Substitutions at a nanobody interface

The binder covers a largely acidic surface of helices, loops and short stretches of strand on its target, a large polyvalent protein associated domain-containing protein. All structures and binding outcomes here are computed, and none is measured.

Target sequence: MSNKKLRIVHYPQIGAKPFEVEAGNLQEARLLYNTLADYDLFHYENRIKPDYANTTVVEEWSEEDKEWVGWSDDKTGIDDINEYFEFIKEEER

Starting nanobody: QVQLQESGGGLVQPGGSLRLSCAASGSSFIFNVMGWYRQPPGKQREWVATISYSGVTHYADSVKGRFAISRDNAKNTVYLQMNDLKPEDTAVYYCNAHRGHRASWGQGTQVTVSS

Co-folded model of the target and the binder:
Amino acid sequence: MSNKKLRIVHYPQIGAKPFEVEAGNLQEARLLYNTLADYDLFHYENRIKPDYANTTVVEEWSEEDKEWVGWSDDKTGIDDINEYFEFIKEEER
Amino acid sequence: QVQLQESGGGLVQPGGSLRLSCAASGSSFIFNVMGWYRQPPGKQREWVATISYSGVTHYADSVKGRFAISRDNAKNTVYLQMNDLKPEDTAVYYCNAHRGHRASWGQGTQVTVSS
């Protein structure tokens, strides 16, 4: 189990300045990821924004590189947070 | 809910061109943000290009001016035109569709740029 620092980076419009928020663990990261992604959809569906062009990513801090990098699970290589939680849910059954 | 199938990969010489296709089925295609990602050998999957609901395109700096993403909503298909290919473009290319937190990935298509 990795103790690396995690953050969510949300681009409401790709190419614009992103919104960043740290997460204390993978469960928090998933919740933040899903919330930001769904809230962006809410804005589009309710005509608060005119186009739908977002992305949301989970990042981890690399001590080796001294930079944030895309998150992936060290054991499985899975890099999509929701896919990862579905994977471990099936393993526990 | 959206099912994605990539095609069009292959072996090509440096400077060559390829056109990737991603056919979508299952859910309504036009309600997803569509994009292309790639995973070079031994590296993490990285973003390549995205096209919005309204057709606005965005590209990673490494492919700007060489790659063009487009969508054909009547055919439920997104394309990636890749020109002036370089060895560093070698990767498995994945199509992605998302709406809110729900995302779908294709199984990928291999692109190899080698002399």

Numbering is sequential along each chain, not by an antibody scheme. Substitutions always belong to the binder, and each variant is made from the running best, initially the starting nanobody.

Problem. Phe31 in CDR1 has no steady contact. In CDR2, Thr50 touches target Ile14, Ser52 meets target Asp51 and Ala53, and Tyr53 lies against target Tyr44 and Tyr52. Would F31S, T50Q, S52Y and Y53K together be expected to raise or lower binding?

Solution. Lower it sharply, most likely. No reliable pose emerges. Tyrosine at position 52 may crowd the target loop, but its effect is not isolated.

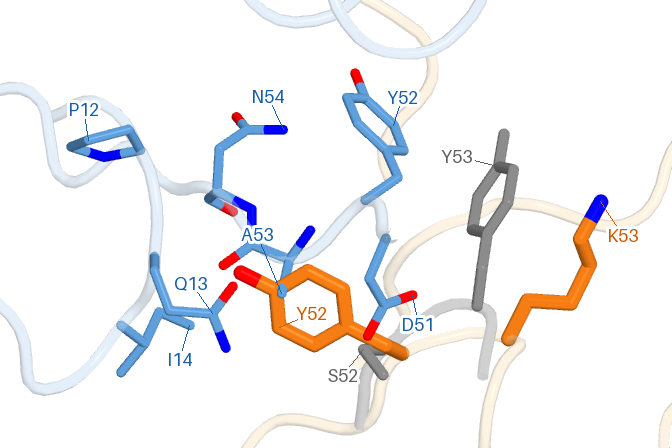
S52Y and Y53K overlaid on the earlier pose, with old side chains gray, new ones orange, and target residues, including Asp51 and Tyr52, blue. Here and below, any dashes link polar atoms that lie close in one sampled model; the discussion ignores those that don't recur across predictions.

Problem. Ser52 and Ser54 hydrogen-bond to target Asp51. In CDR3, Arg99 touches target Leu41 and salt-bridges to Glu45, while His101 meets target Asn34 and Asp38. With S52E, S54H, R99Y and H101K, does predicted binding go down?

Solution. Yes, it drops steeply, and the binder cannot be placed confidently. Disrupting bonds to three target carboxylates is a plausible cause.

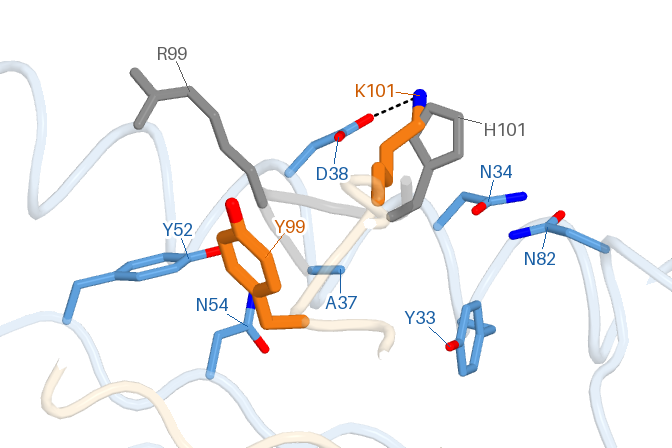
H101K and R99Y near target Asn34, Asp38 and Tyr52.

Problem. Asn32 in CDR1 has no steady partner, and His98 in CDR3 hydrogen-bonds to target Asn54. Tyr53 meets target Tyr44 and Tyr52, and Arg99 meets target Leu41 and Glu45. Categorise N32D, Y53S, H98G and R99Y together: affinity-enhancing, affinity-reducing or affinity-neutral.

Solution. Strongly affinity-reducing, by prediction. Without a dependable pose, the loss cannot be traced to any one substitution.

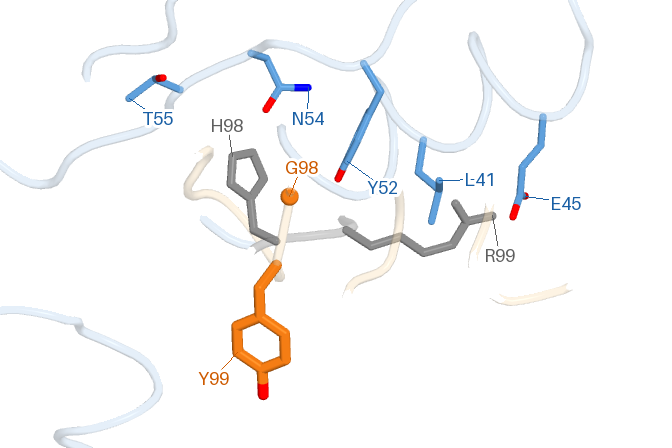
R99Y and H98G near target Leu41, Glu45 and Asn54.

Problem. Val33 in CDR1 and the backbone of Gly100 in CDR3 contact target Tyr52. His98 bonds to target Asn54, and Arg99 to target Glu45. Explain whether the V33S, H98L, R99H and G100Y variant gains or loses affinity.

Solution. It loses much of its predicted affinity, and its placement is uncertain. Replacing three consecutive residues may distort CDR3.

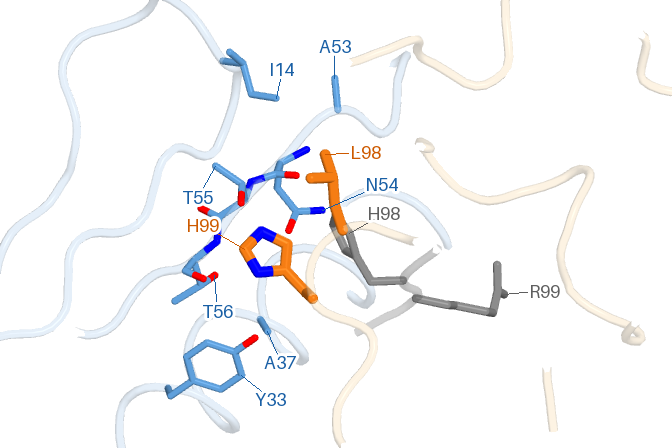
R99H and H98L overlaid near target Tyr33, Ala37 and Asn54.

Problem. Val33 rests on target Tyr52, and His58 in CDR2 on target Ile14. Ser52 bonds to target Asp51, and Arg99 to target Glu45. Determine whether modelled binding rises after V33I, S52H, H58I and R99S.

Solution. No, it falls a long way, with no convincing complex. Crowding at position 52 and the missing salt bridge could both contribute.

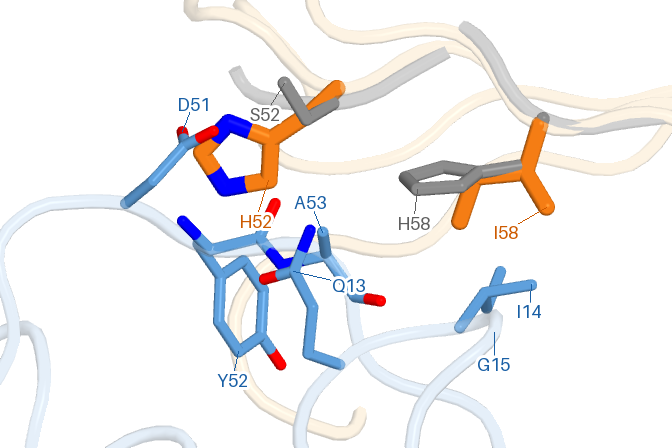
H58I and S52H overlaid near target Ile14 and Asp51.

Problem. Phe29 in CDR1 has no steady contact, and Val56 in CDR2 grazes target Asp51. Tyr53 lies against target Tyr44 and Tyr52, and His58 against target Ile14. Would F29Y, Y53S, V56T and H58Y be expected to raise or lower binding?

Solution. Raise it, most likely, and all four carry forward in the new running best. Ser53 keeps the backbone bond to target Tyr52 and adds hydrogen bonds to target Tyr44, Asp51 and the Tyr52 backbone. Tyr58 hydrogen-bonds to target Gln13 and covers Ile14 and Ala53. Tyr29 and Thr56 add no contacts. The richer CDR2 network probably helps, though no substitution is isolated here.

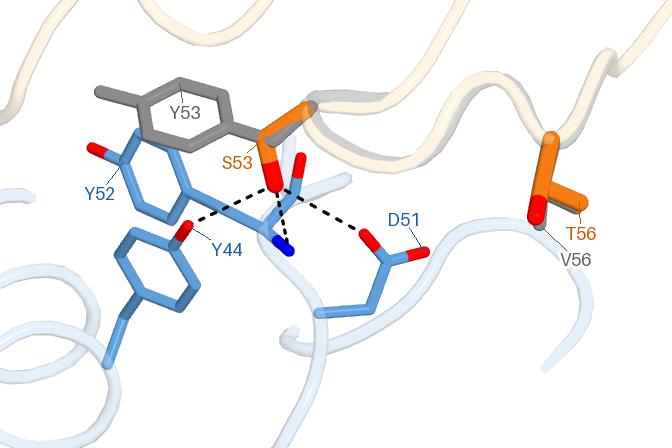
Y53S and V56T near target Tyr44, Asp51 and Tyr52.

Problem. The hydroxyls of Ser52 and Ser54 bond to target Asp51, and that of Tyr58 to target Gln13. Arg99 pairs with target Glu45. With S52A, S54A, Y58F and R99F, does predicted binding go down?

Solution. Yes, it drops heavily. Ala52 only brushes the target, while Ala54, Phe58 and Phe99 lie against target Asp51, Ile14 and Leu41 respectively. The side-chain hydrogen bonds and salt bridge vanish, as do bonds from framework Gln44. Nonpolar contact appears a poor replacement for these polar links.

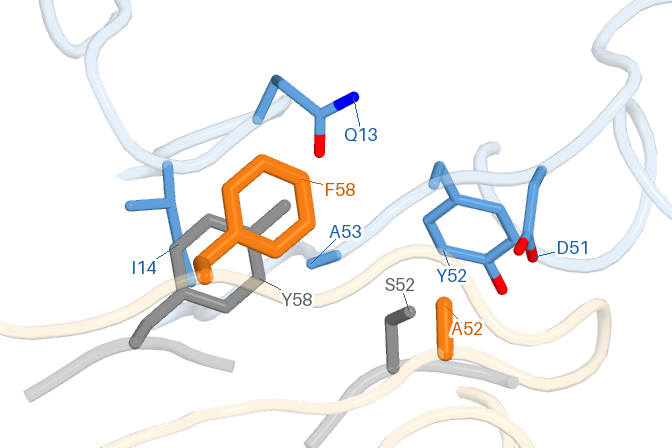
Y58F and S52A near target Gln13, Ile14 and Asp51.

Problem. Tyr58 covers target Ile14, while Arg99, Gly100 and His101 bond to target Glu45, Tyr52 and Asp38 respectively. Categorise the combined effect of Y58R, R99K, G100L and H101L on affinity.

Solution. Predicted to be strongly affinity-reducing, with no trustworthy pose. Position 99 stays positive, but the leucines may crowd CDR3 and cost it hydrogen bonds.

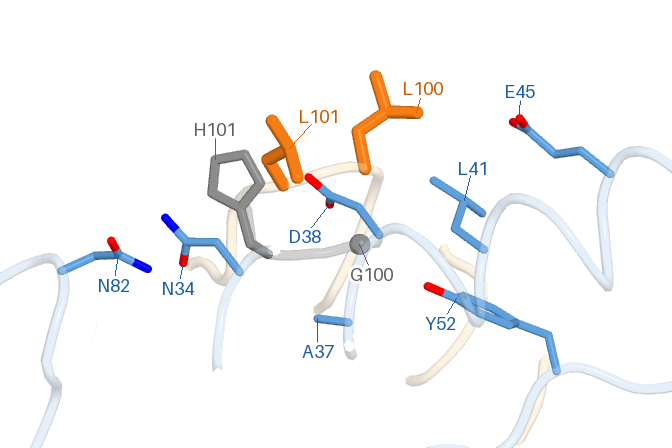
H101L and G100L overlaid near target Asp38, Leu41 and Tyr52.

Problem. Val33 sits against target Tyr52. Explain whether the V33H variant gains or loses affinity compared with the running best.

Solution. It loses predicted affinity. His33 touches both target Tyr52 and Ala53, but hydrogen bonds disappear from His98 to target Asn54 and from framework Trp105 to target Asp80. The larger side chain may shift the binder's seating.

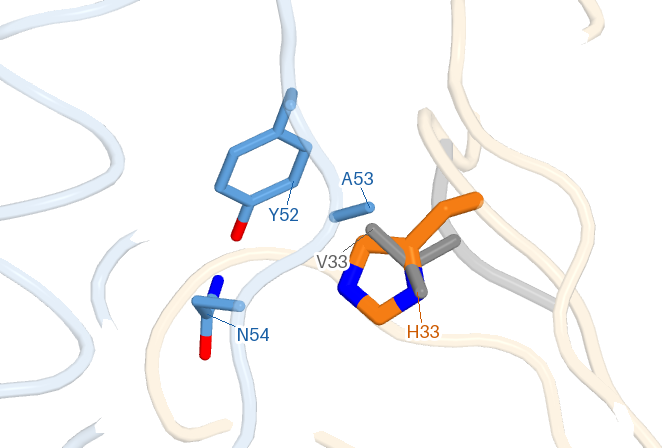
V33H near target Tyr52, Ala53 and Asn54.

Problem. His98 hydrogen-bonds to target Asn54. Determine whether computed binding rises after H98Q.

Solution. No, it falls. Gln98 bonds to target Tyr33 instead, suggesting that the flexible amide's new partner does not make up for the ring's old one.

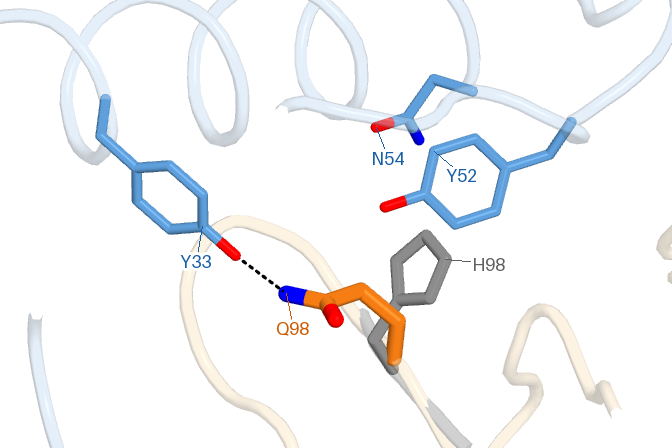
H98Q near target Tyr33, Tyr52 and Asn54.

Problem. Gly100 hydrogen-bonds through its backbone to target Tyr52. Would G100R be expected to raise or lower binding?

Solution. Lower it greatly, most likely. No reliable complex is found. There may be no room for a side chain, or the loop may need a backbone shape that favors glycine.

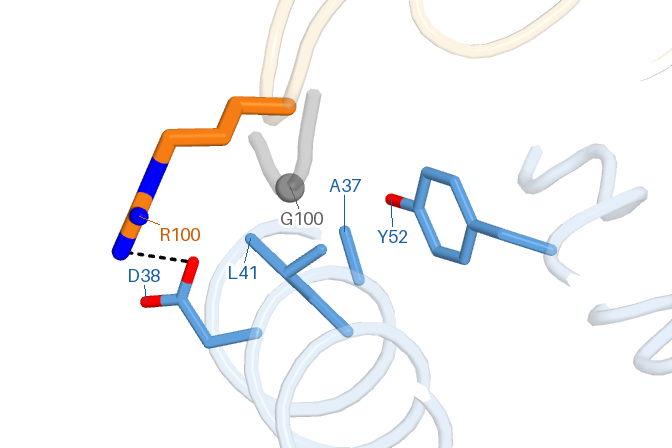
G100R near target Ala37, Leu41 and Tyr52.

Problem. Tyr58 bonds to target Gln13 and covers Ile14 and Ala53. With Y58S, does predicted binding go down?

Solution. Yes, it drops. Ser58 keeps only target Ile14, which gains contact with binder Thr56 but loses binder Trp47 and Thr50. Ser53 also loses its bond to target Tyr44. The ring probably helps seat neighbouring residues.

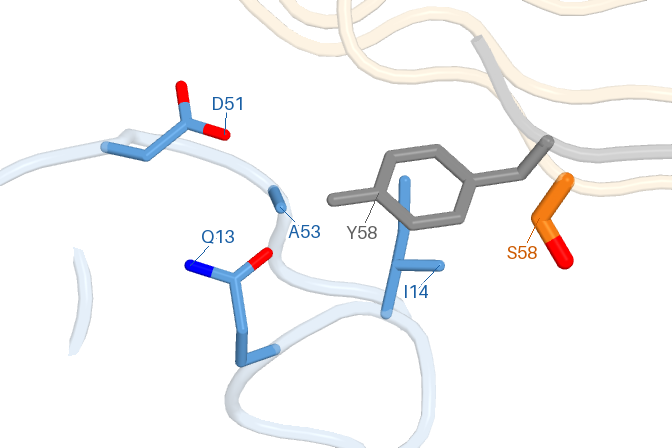
Y58S near target Gln13, Ile14 and Ala53.

Problem. Ser52 bonds to target Asp51 and touches Ala53. Categorise S52F: affinity-enhancing, affinity-reducing or affinity-neutral.

Solution. Strongly affinity-reducing in the prediction, with the pose unresolved. Phenylalanine cannot supply the hydrogen bond and is probably too bulky, consistent with the other variants that replace this serine.

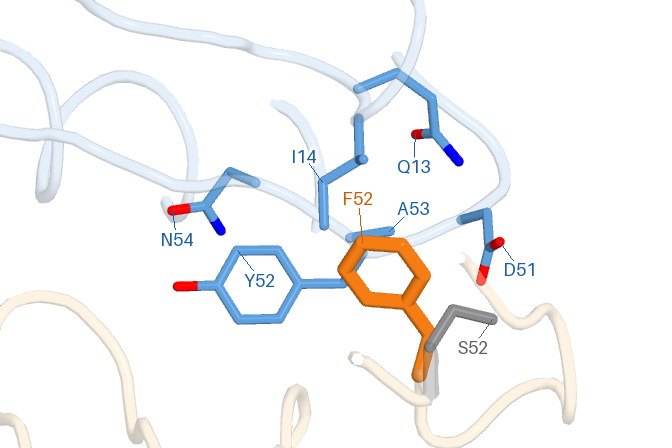
S52F overlaid near target Asp51 and Ala53.

Problem. In the running best, Asn32 touches target Tyr52, Tyr58 covers target Ile14, and Arg99 pairs with target Glu45. Ala103 in CDR3 has no steady contact. Explain whether the N32D, Y58A, R99Y and A103E variant gains or loses affinity.

Solution. It loses a great deal of predicted affinity and has no settled pose. Adding two acids while removing an arginine probably suits this acidic surface badly, and the Tyr58 ring is gone too.

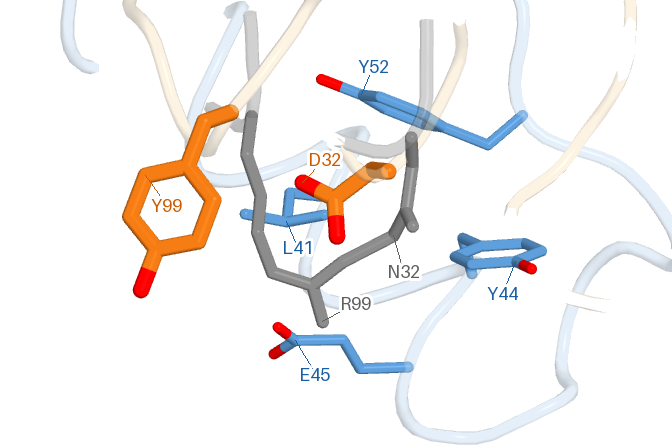
R99Y and N32D near target Leu41, Glu45 and Tyr52.

Problem. The Gly100 backbone bonds to target Tyr52. Determine whether modelled binding rises after G100V.

Solution. No, it falls sharply, leaving no credible pose. Uncharged valine fares like arginine, which points to space or backbone shape more than charge.

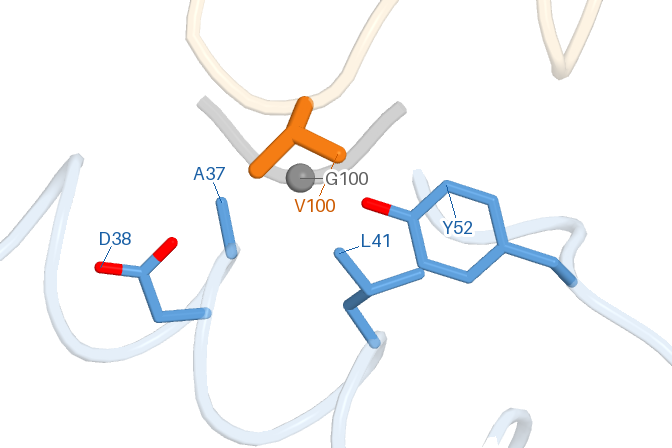
G100V near target Ala37, Leu41 and Tyr52.

Problem. Ser52, Ser53 and Ser54 all hydrogen-bond to target Asp51, and His98 to target Asn54. Would S52V, S53H, S54R and H98L be expected to raise or lower binding?

Solution. Lower it severely, most likely. All three positions lose their bonds to target Asp51, though Thr56 gains one. His53 and Arg54 bond to target Tyr44, but Arg54 sits near the like charge of target Arg47. Leu98 hardly reaches target Asn54, and framework Gln44 and Arg45 lose their polar links. Dismantling these networks probably outweighs the gains.

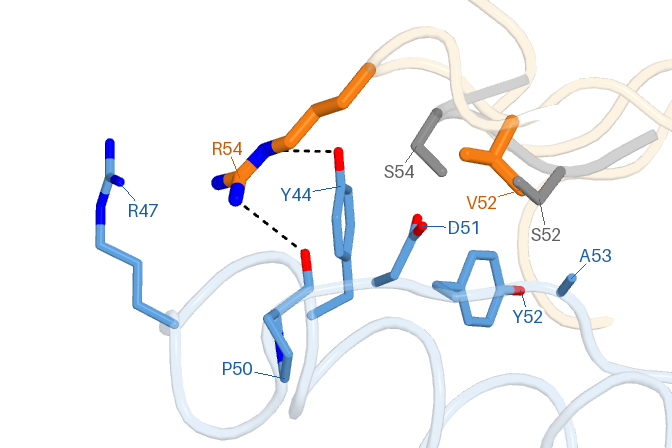
S54R and S52V near target Tyr44, Arg47 and Asp51.

Problem. Asn32 rests against target Tyr52. With N32M, does predicted binding go down?

Solution. No, it goes up, and N32M joins the running best. Met32 has no steady target contact, while His98 gains packing against target Asn54. The contacts do not clearly explain the improvement, which may be indirect.

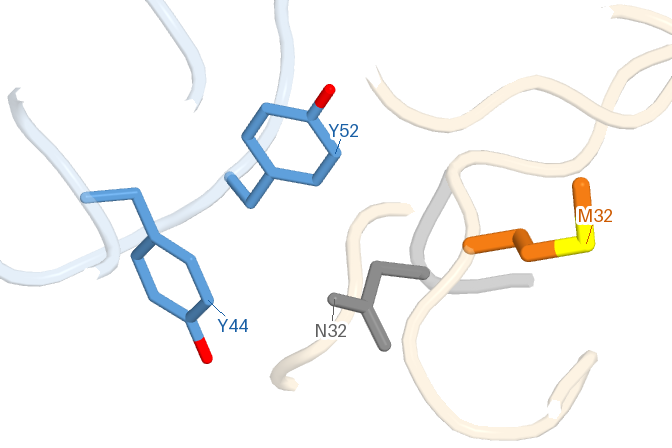
N32M with target Tyr44 and Tyr52.

Problem. Tyr58 contacts target Gln13, Ile14 and Ala53. Categorise the effect of Y58Q on affinity.

Solution. Affinity-reducing, as computed. Gln58 touches only target Ile14, while Ser53 loses its bond to target Tyr44, and His98 loses a bond and packing with target Asn54. A polar group apparently cannot replace tyrosine's reach and flat surface.

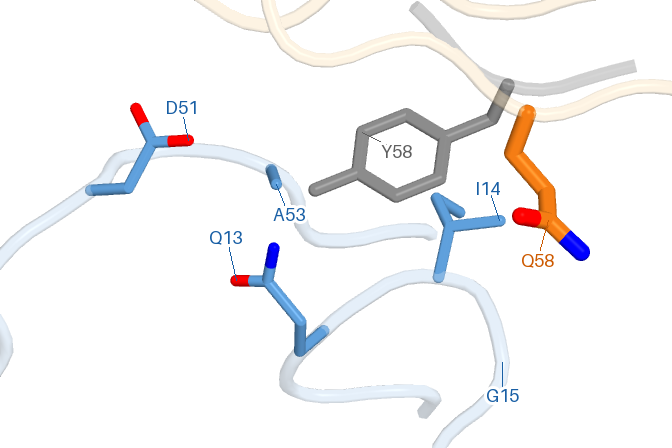
Y58Q near target Gln13, Ile14 and Ala53.

Problem. Tyr58 bonds to target Gln13 and lies over Ile14 and Ala53. Explain whether the Y58D variant gains or loses affinity.

Solution. It loses predicted affinity by a wide margin and cannot be placed reliably. Aspartate may fare worse than serine or glutamine because it also puts negative charge near the target's nonpolar Ile14 and acidic Asp51.

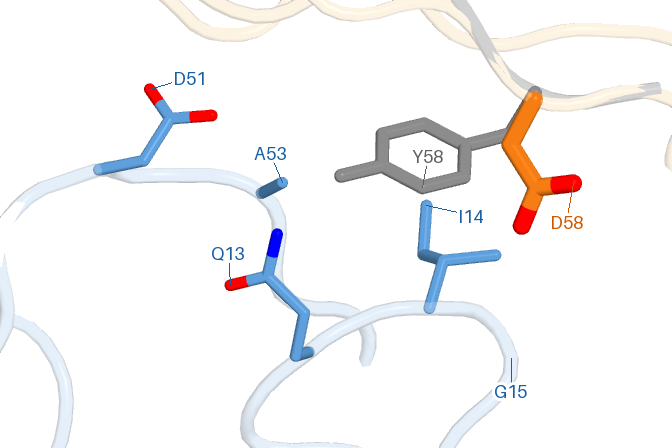
Y58D overlaid near target Gln13, Ile14 and Asp51.

The best design overall carries F29Y, N32M, Y53S, V56T and H58Y. It is predicted to bind far better than the start, with a confidently modelled interface.

Final nanobody: QVQLQESGGGLVQPGGSLRLSCAASGSSYIFMVMGWYRQPPGKQREWVATISSSGTTYYADSVKGRFAISRDNAKNTVYLQMNDLKPEDTAVYYCNAHRGHRASWGQGTQVTVSS

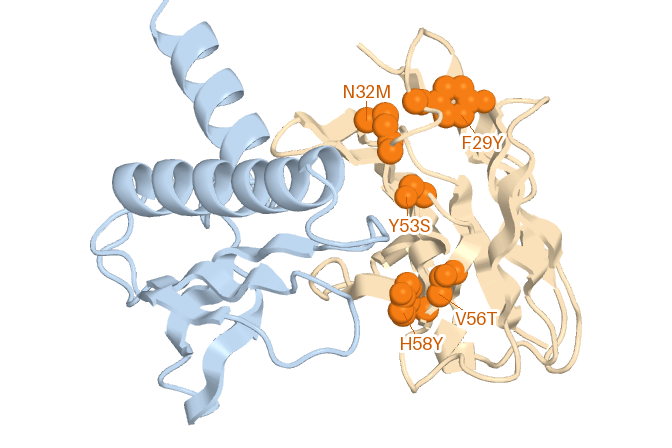
The final complex, with the target pale blue, the binder pale orange and side chains that differ from the start as orange spheres.

The predictions favor small hydroxyl side chains at binder positions 52 to 54, gathered around target Asp51, although only Ser52 is tested alone. They favor tyrosine at 58, spanning target Gln13, Ile14 and Ala53, and valine over histidine at 33. Methionine is preferred to asparagine at 32 for unclear reasons.

In CDR3, they favor His98 beside target Asn54 and glycine at 100. Arg99 and His101 complement target Glu45 and Asp38, though they change only in groups. Framework Gln44, Arg45, Trp47 and Trp105 also contact the target but are never varied. The predictions argue against bulk at 52, a side chain at 100, a small or acidic residue at 58, and trading the polar partners of the target's acids for nonpolar ones.